# Stepwise changes to a minibinder against a DUF4304 protein

The target is a DUF4304 domain-containing protein from Bacillota.

Target sequence: MIQNIFKRIVNEIYIEYFKPNGWKKQGLNYRLFDDSGLGRIINFQKSKWSDNTNIEFYINYGVYMEVGDCIANKSFKEYECQFRDRTKAYNGMYLVNENTNYEKLKNEVIRALKEANILFDKITNKQVFIKMILSGTLQKETEIPVMHYHTCKLLADMGYYKEIYEYVKTRDGQYFNLLTEEIEKII

Starting minibinder sequence: MDIYEILSEFGINVDSSIDDDELIEILKKILKKLEEEIDSASEKLKKVMLESIKEIKKEIKKLE

Computed backbone of the complex, before any changes:
Amino acid sequence: MIQNIFKRIVNEIYIEYFKPNGWKKQGLNYRLFDDSGLGRIINFQKSKWSDNTNIEFYINYGVYMEVGDCIANKSFKEYECQFRDRTKAYNGMYLVNENTNYEKLKNEVIRALKEANILFDKITNKQVFIKMILSGTLQKETEIPVMHYHTCKLLADMGYYKEIYEYVKTRDGQYFNLLTEEIEKII
Amino acid sequence: MDIYEILSEFGINVDSSIDDDELIEILKKILKKLEEEIDSASEKLKKVMLESIKEIKKEIKKLE
């Protein structure tokens, strides 16, 4: 019963929003690809505390890039994105149970999608994305670290080693220390 | 170096709500990437990557 309500909401949102707007579905992952050089993802994450009487879920979203001009990995995961955030639910999560008002919950999900799209509209292409990362303005949009090691390594591989050097040099960690050494050999 | 430090270095912030099967999937993906990249890494980087690989394999076994 409760699983059918969750599946119905997700399916209605797919038909009414994702599919008409060109998003590709893979399970609970929805990805948008265009000529911007970016991948965009929205992910419905069920909590492990969900059961037959209560489903708890989150809506995660992210922006993904690769070294090349096009996205080769068409199945990238939300946790692989350089930018990641979670939509602001009423109390931090969405809930489906016997007391759920279906239309109210669906409207809350639609509002979460609008929240994600406001951010996607700001990040129009790969060059804008990189500039927002390097300036630190993107980090203000999320509590999740943007310039972690993997992002910094990706930027270095794109040739942004001078732009990231002072930041990378000040970071703690074995991977950051080695990246610092790598950059120093170039500059 | 513990598993949470490794995850943080790769930009993966997990919370207690994550399902064990999903965490295993994430760990296996990172493991595959490390194993693909290790042969071309410098000797210093190889050492850090081997430590990460060992810790990831240990955590996967614990969760399975």

All structures and effects on binding described here are computed predictions, not laboratory measurements.

## 1. I18T

With I18T, the binder scores about level with the starting design, which remains the template for the next change. Isoleucine and threonine at this loop position both only graze target Q45 and K48, so the side chain probably contributes little.

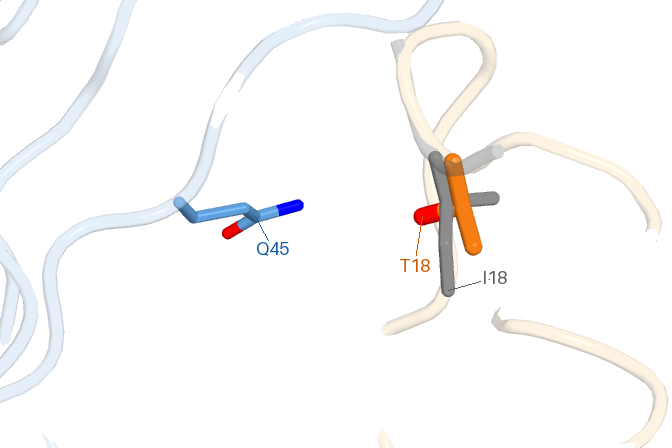
I18T near target Q45, with the old side chain in gray, the new one in orange and the target in blue. Dashes in these pictures mark polar contacts in a single prediction; a bond that most other predictions lack is treated as absent in the text.

## 2. V48S

Predicted affinity decreases with V48S, and the change is dropped. In helix 3 of the template, valine rests against target Q174, Y175 and L178, whereas the serine variant cannot be placed reliably on the target. A small hydroxyl side chain is probably a poor partner for this largely nonpolar surface.

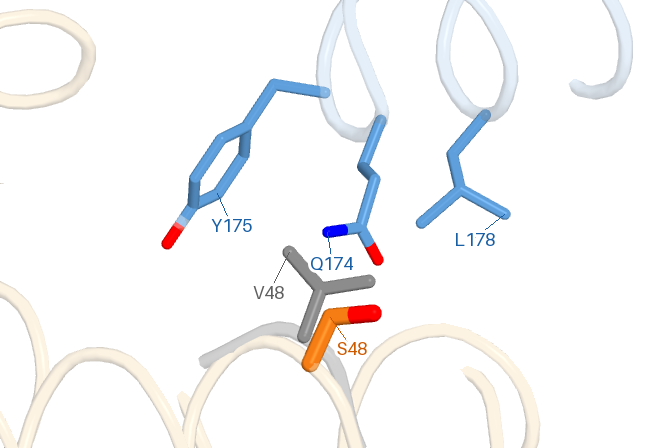
V48S laid onto the template's pose, with target Q174, Y175 and L178.

## 3. F10L

F10L outperforms the template in silico by a wide margin and replaces it. Phenylalanine at this helix 1 position packs only against target Y175. Leucine also reaches target Y149 and H150, and its backbone hydrogen bonds to H150, suggesting that a branched aliphatic group fits here better than a flat ring. Neighboring binder E9 gives up a backbone hydrogen bond with target H150, but now meets G173 and bonds to the backbone of Q174 and Y175.

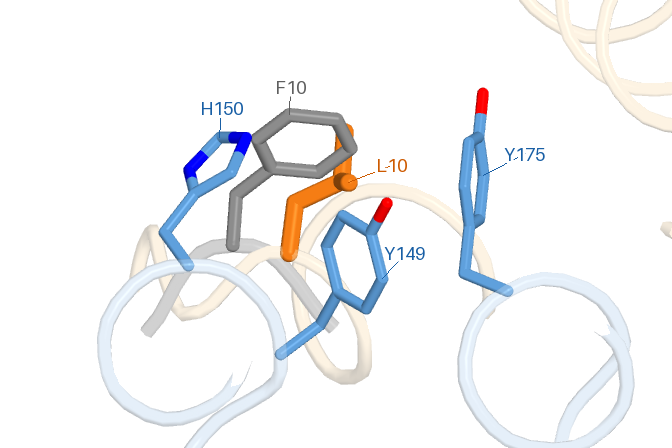
F10L with target Y149, H150 and Y175.

## 4. L10T

The modelled interface deteriorates sharply with L10T, so leucine stays. Threonine still touches target H150, but loses the hydrogen bond to it and the packing against Y149 and Y175. Binder E9 also releases target F176. Threonine appears too short and polar to fill the space among these rings.

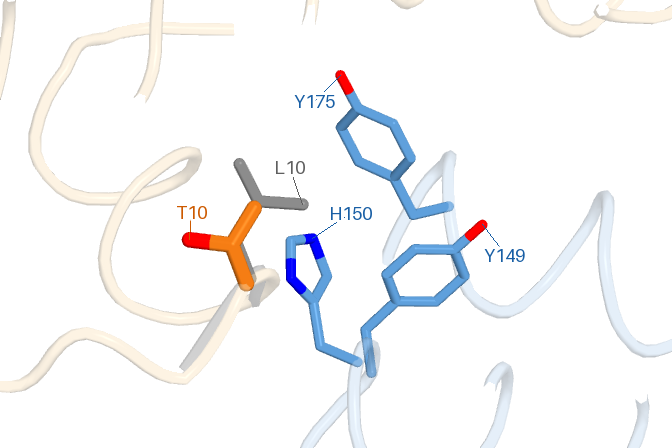
L10T beside target Y149, H150 and Y175.

## 5. E9Y/L10F/V48F

E9Y/L10F/V48F scores below the template and is not kept. In helix 1, Y9 adds packing against target Y149 but lacks glutamate's hydrogen bonds to the backbone of Y175 and F176, while binder F10 retains only target H150. In helix 3, F48 exchanges packing against target Y175 for a backbone hydrogen bond. Step 3 makes the return to F10 a plausible cause, although the three effects are not separated.

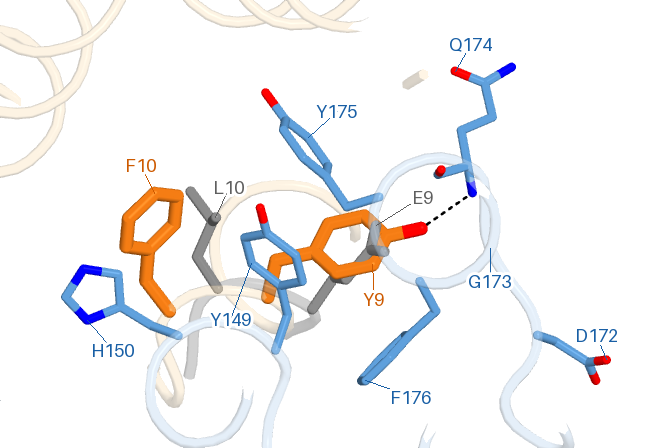
E9Y and L10F with target Y149, H150 and D172 through F176.

## 6. S17I

S17I makes the design less likely to bind, by the model, and serine is retained. This loop serine hydrogen bonds to target Q45, pairs backbone to backbone with K48, and nestles against S47, W49 and Y58. Isoleucine holds no lasting contact, and binder D15 loses its hydrogen bond to target Q45 and its salt bridge with R86. A bulkier, nonpolar residue seems to unseat this part of the loop.

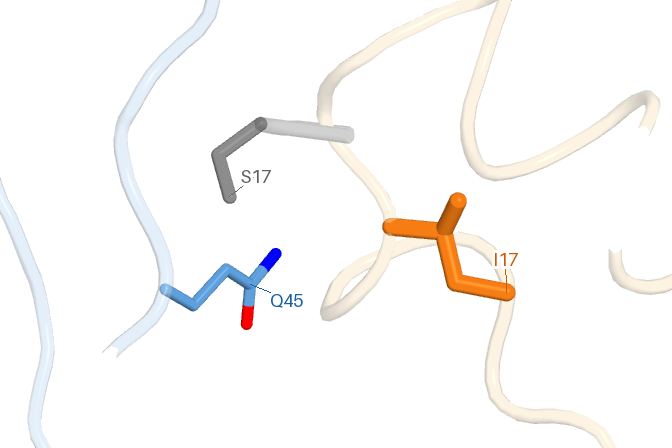
S17I near target Q45, with the old binder laid onto the new pose.

## 7. S52F

With S52F, predicted affinity decreases steeply, and the template stands. The helix 3 serine hydrogen bonds to target Y175, while the variant has no dependable binding orientation. Phenylalanine removes the hydroxyl and may also crowd the tyrosine.

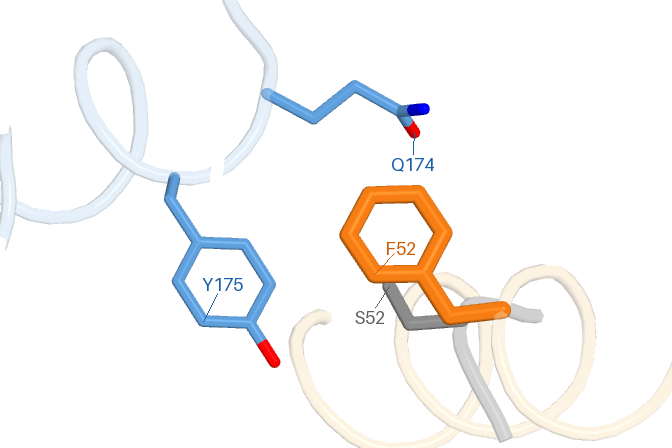
S52F with target Q174 and Y175.

## 8. L10Y/G11L/S52L

L10Y/G11L/S52L greatly underperforms in silico and is discarded. The changes replace the leucine packed among target Y149, H150 and Y175, enlarge a loop glycine lying near target Y79, R84 and H148, and remove the serine bonded to Y175. Any of these could introduce crowding, but the predicted complex is too uncertain to say which matters.

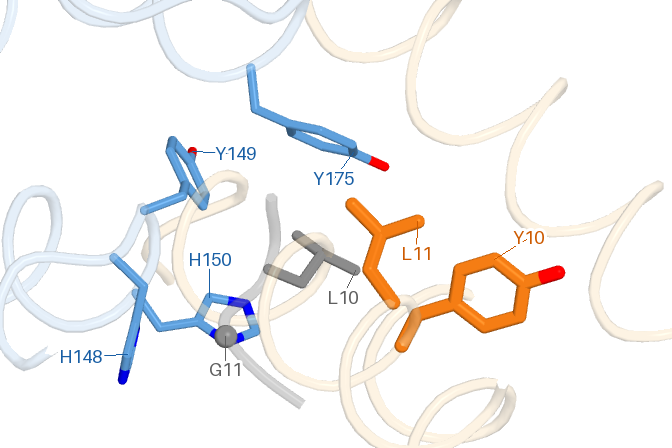
L10Y and G11L laid onto the template's pose, with target H148, Y149, H150 and Y175.

## 9. M49Y

The M49Y variant scores far below the template, so methionine stays. This helix 3 residue only brushes target Y175, yet with tyrosine the binder finds no well-defined placement. So light a contact does not explain the loss, though a rigid ring may not fit where a flexible chain does.

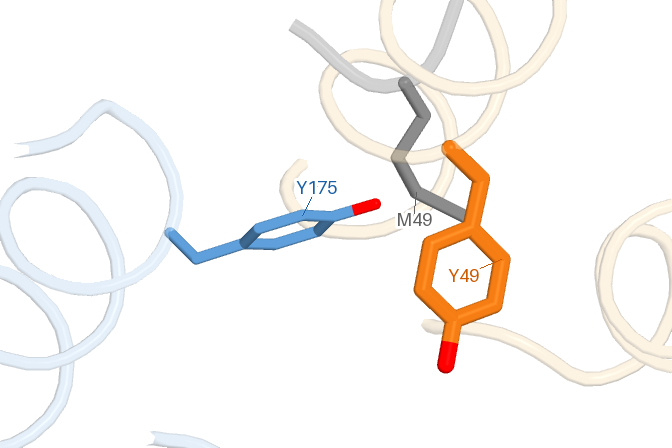
M49Y next to target Y175.

## 10. L45W

L45W underperforms in silico and is set aside. Tryptophan in helix 3 keeps leucine's contacts with target Y175 and L178, adds Y149, and both touches and hydrogen bonds to E182. However, binder L10 loses its packing and hydrogen bond with target H150. The larger ring may gain its contacts at the expense of the fit around helix 1.

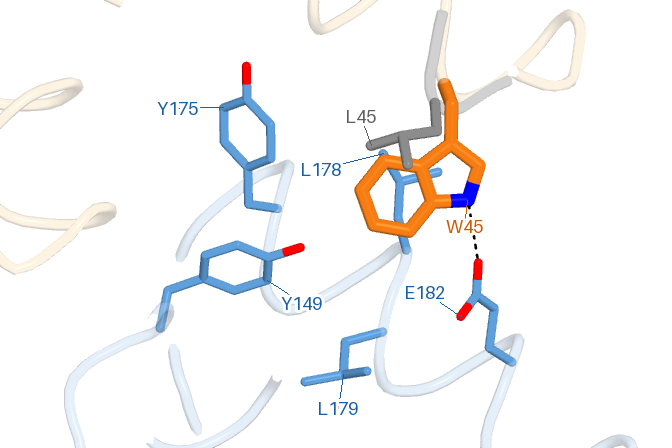
L45W among target Y149, Y175, L178, L179 and E182.

## 11. S16R

By the model, S16R is much less likely to bind, and the template is unchanged. The loop backbone still hydrogen bonds to target K48, but arginine loses serine's packing against W49. Farther away, binder E9 loses its hydrogen bonds with target Y149 and F176. A long, positive side chain may be unwelcome so near target K48.

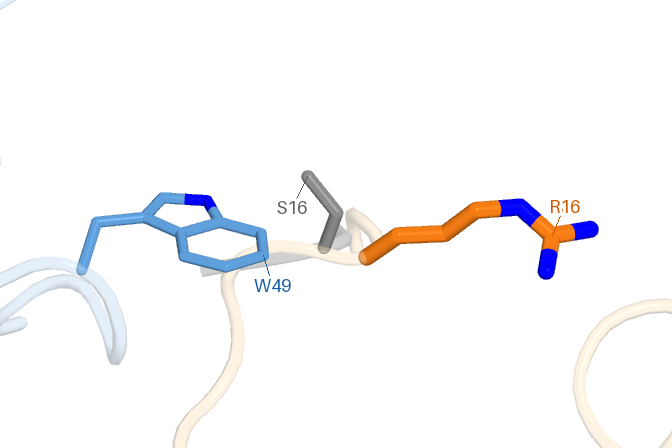
S16R beside target W49.

## 12. I12T/K44Y/V48Y

Under I12T/K44Y/V48Y the modelled interface deteriorates markedly, and none of the changes is kept. Loop position 12 remains in only marginal contact. In helix 3, Y44 forfeits lysine's salt bridge with target E181 and its packing against L178. Binder Y48 keeps target Q174 and Y175 but also loses L178, and binder E9 loses its bonds with target Y149 and F176. A poorer seating of helix 3 is plausible, though no single change can be blamed.

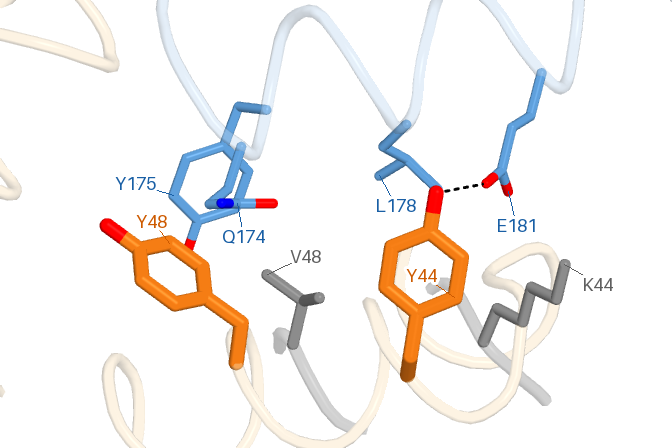
V48Y and K44Y with target Q174, Y175, L178 and E181.

## 13. S52I

S52I scores far below the template and is rejected. The hydroxyl that bonds to target Y175 is gone, and no reliable complex emerges. Since an aliphatic residue fares as poorly as the aromatic one in step 7, this position probably needs small size, hydrogen bonding or both.

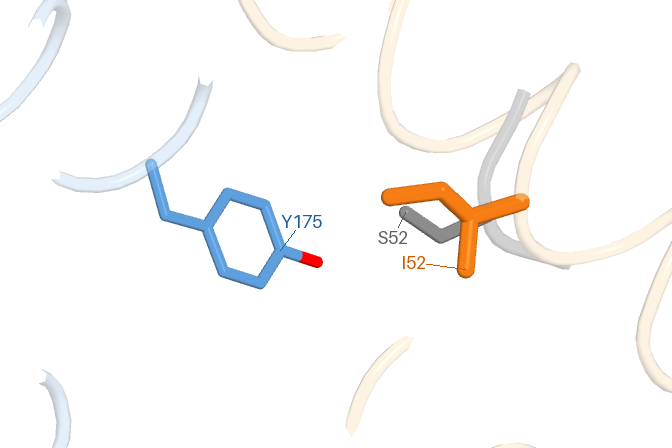
S52I next to target Y175.

## 14. S16D/I18T/I30Q

Predicted affinity increases with S16D/I18T/I30Q, which becomes the template. In the binder loop, D16 preserves serine's contacts with target K48 and W49, and T18 stays peripheral. In helix 2, Q30 hydrogen bonds to target H150, where isoleucine has no persistent contact. Binder E25 gains a salt bridge with target K77, while binder L10 and D15 lose hydrogen bonds to target H150 and Q45, respectively.

The new amide and a negative charge near target K48 may both help, but neither is tested alone. I18T by itself makes little difference in step 1.

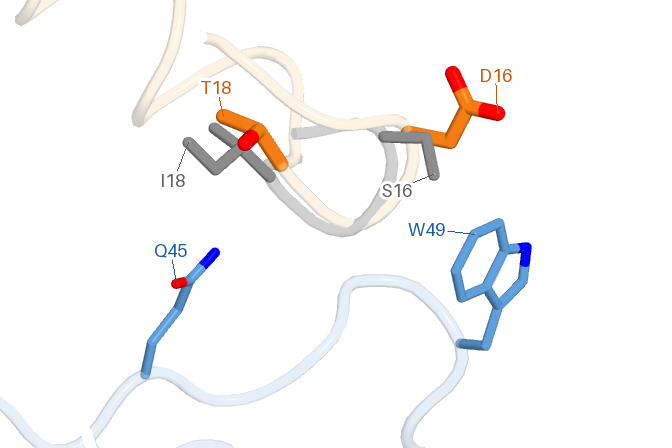
S16D and I18T with target Q45 and W49.

## 15. E22L

The modelled interface improves with E22L, and the change is carried forward. Glutamate at this helix 2 position scarcely reaches target Q45, whereas leucine packs against it. Binder S17 switches its hydrogen bond from target Q45 to R86 and leaves S47, and binder E25 gains packing and a hydrogen bond with target Y79. Leucine may cover the nonpolar part of the glutamine and let the nearby residues settle.

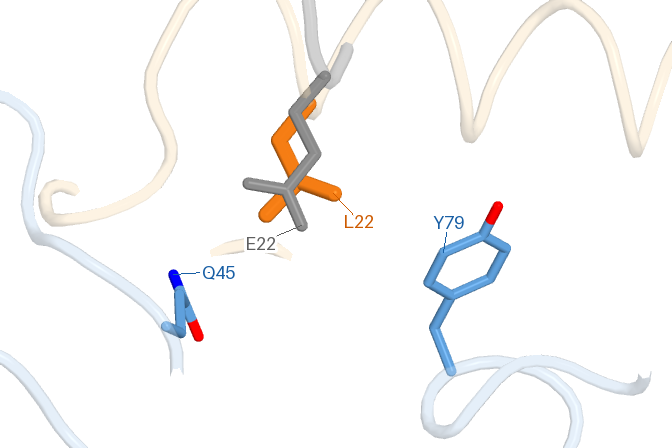
E22L with target Q45 and Y79.

## The resulting design and what the target wants

The best design is that of step 15. It carries F10L/S16D/I18T/E22L/I30Q, scores far above the start and has a confidently predicted interface.

Final sequence: MDIYEILSELGINVDDSTDDDLLIEILKKQLKKLEEEIDSASEKLKKVMLESIKEIKKEIKKLE

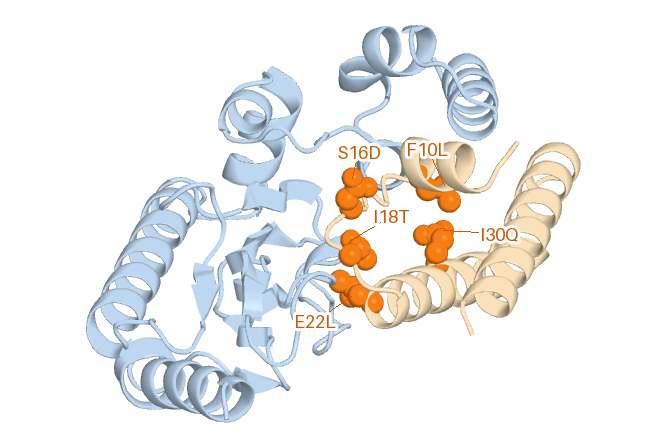
The whole final complex, with the target in pale blue, the binder in pale orange and side chains that differ from the start as orange spheres.

The predictions favor closely fitted, modestly sized side chains around target Y175. Leucine suits binder position 10, among target Y149, H150 and Y175, with binder E9 hydrogen bonding to the target backbone from Q174 to F176. Along helix 3, they favor nonaromatic, hydrophobic L45, V48 and M49, the small hydroxyl of S52, and K44 paired with target E181.

In the binder loop, the preference is for serine at 17, a short residue such as serine or aspartate at 16 beside target K48 and W49, and D15 opposite target R86. On helix 2, the favored design sets L22 against target Q45, I26 against target Y79 and Q30 at target H150, while binder E25 and K29 complement the charges of target K77 and E80.

The predictions disfavor aromatic residues at binder positions 10, 45, 49 and 52, isoleucine at 17 or 52, arginine at 16, and small polar residues at 10 or 48. Aromatics at 9, 44 and 48 are also suspect, though they are seen only in combinations. Added contacts from a larger side chain appear to be of little use when they disturb the fit nearby.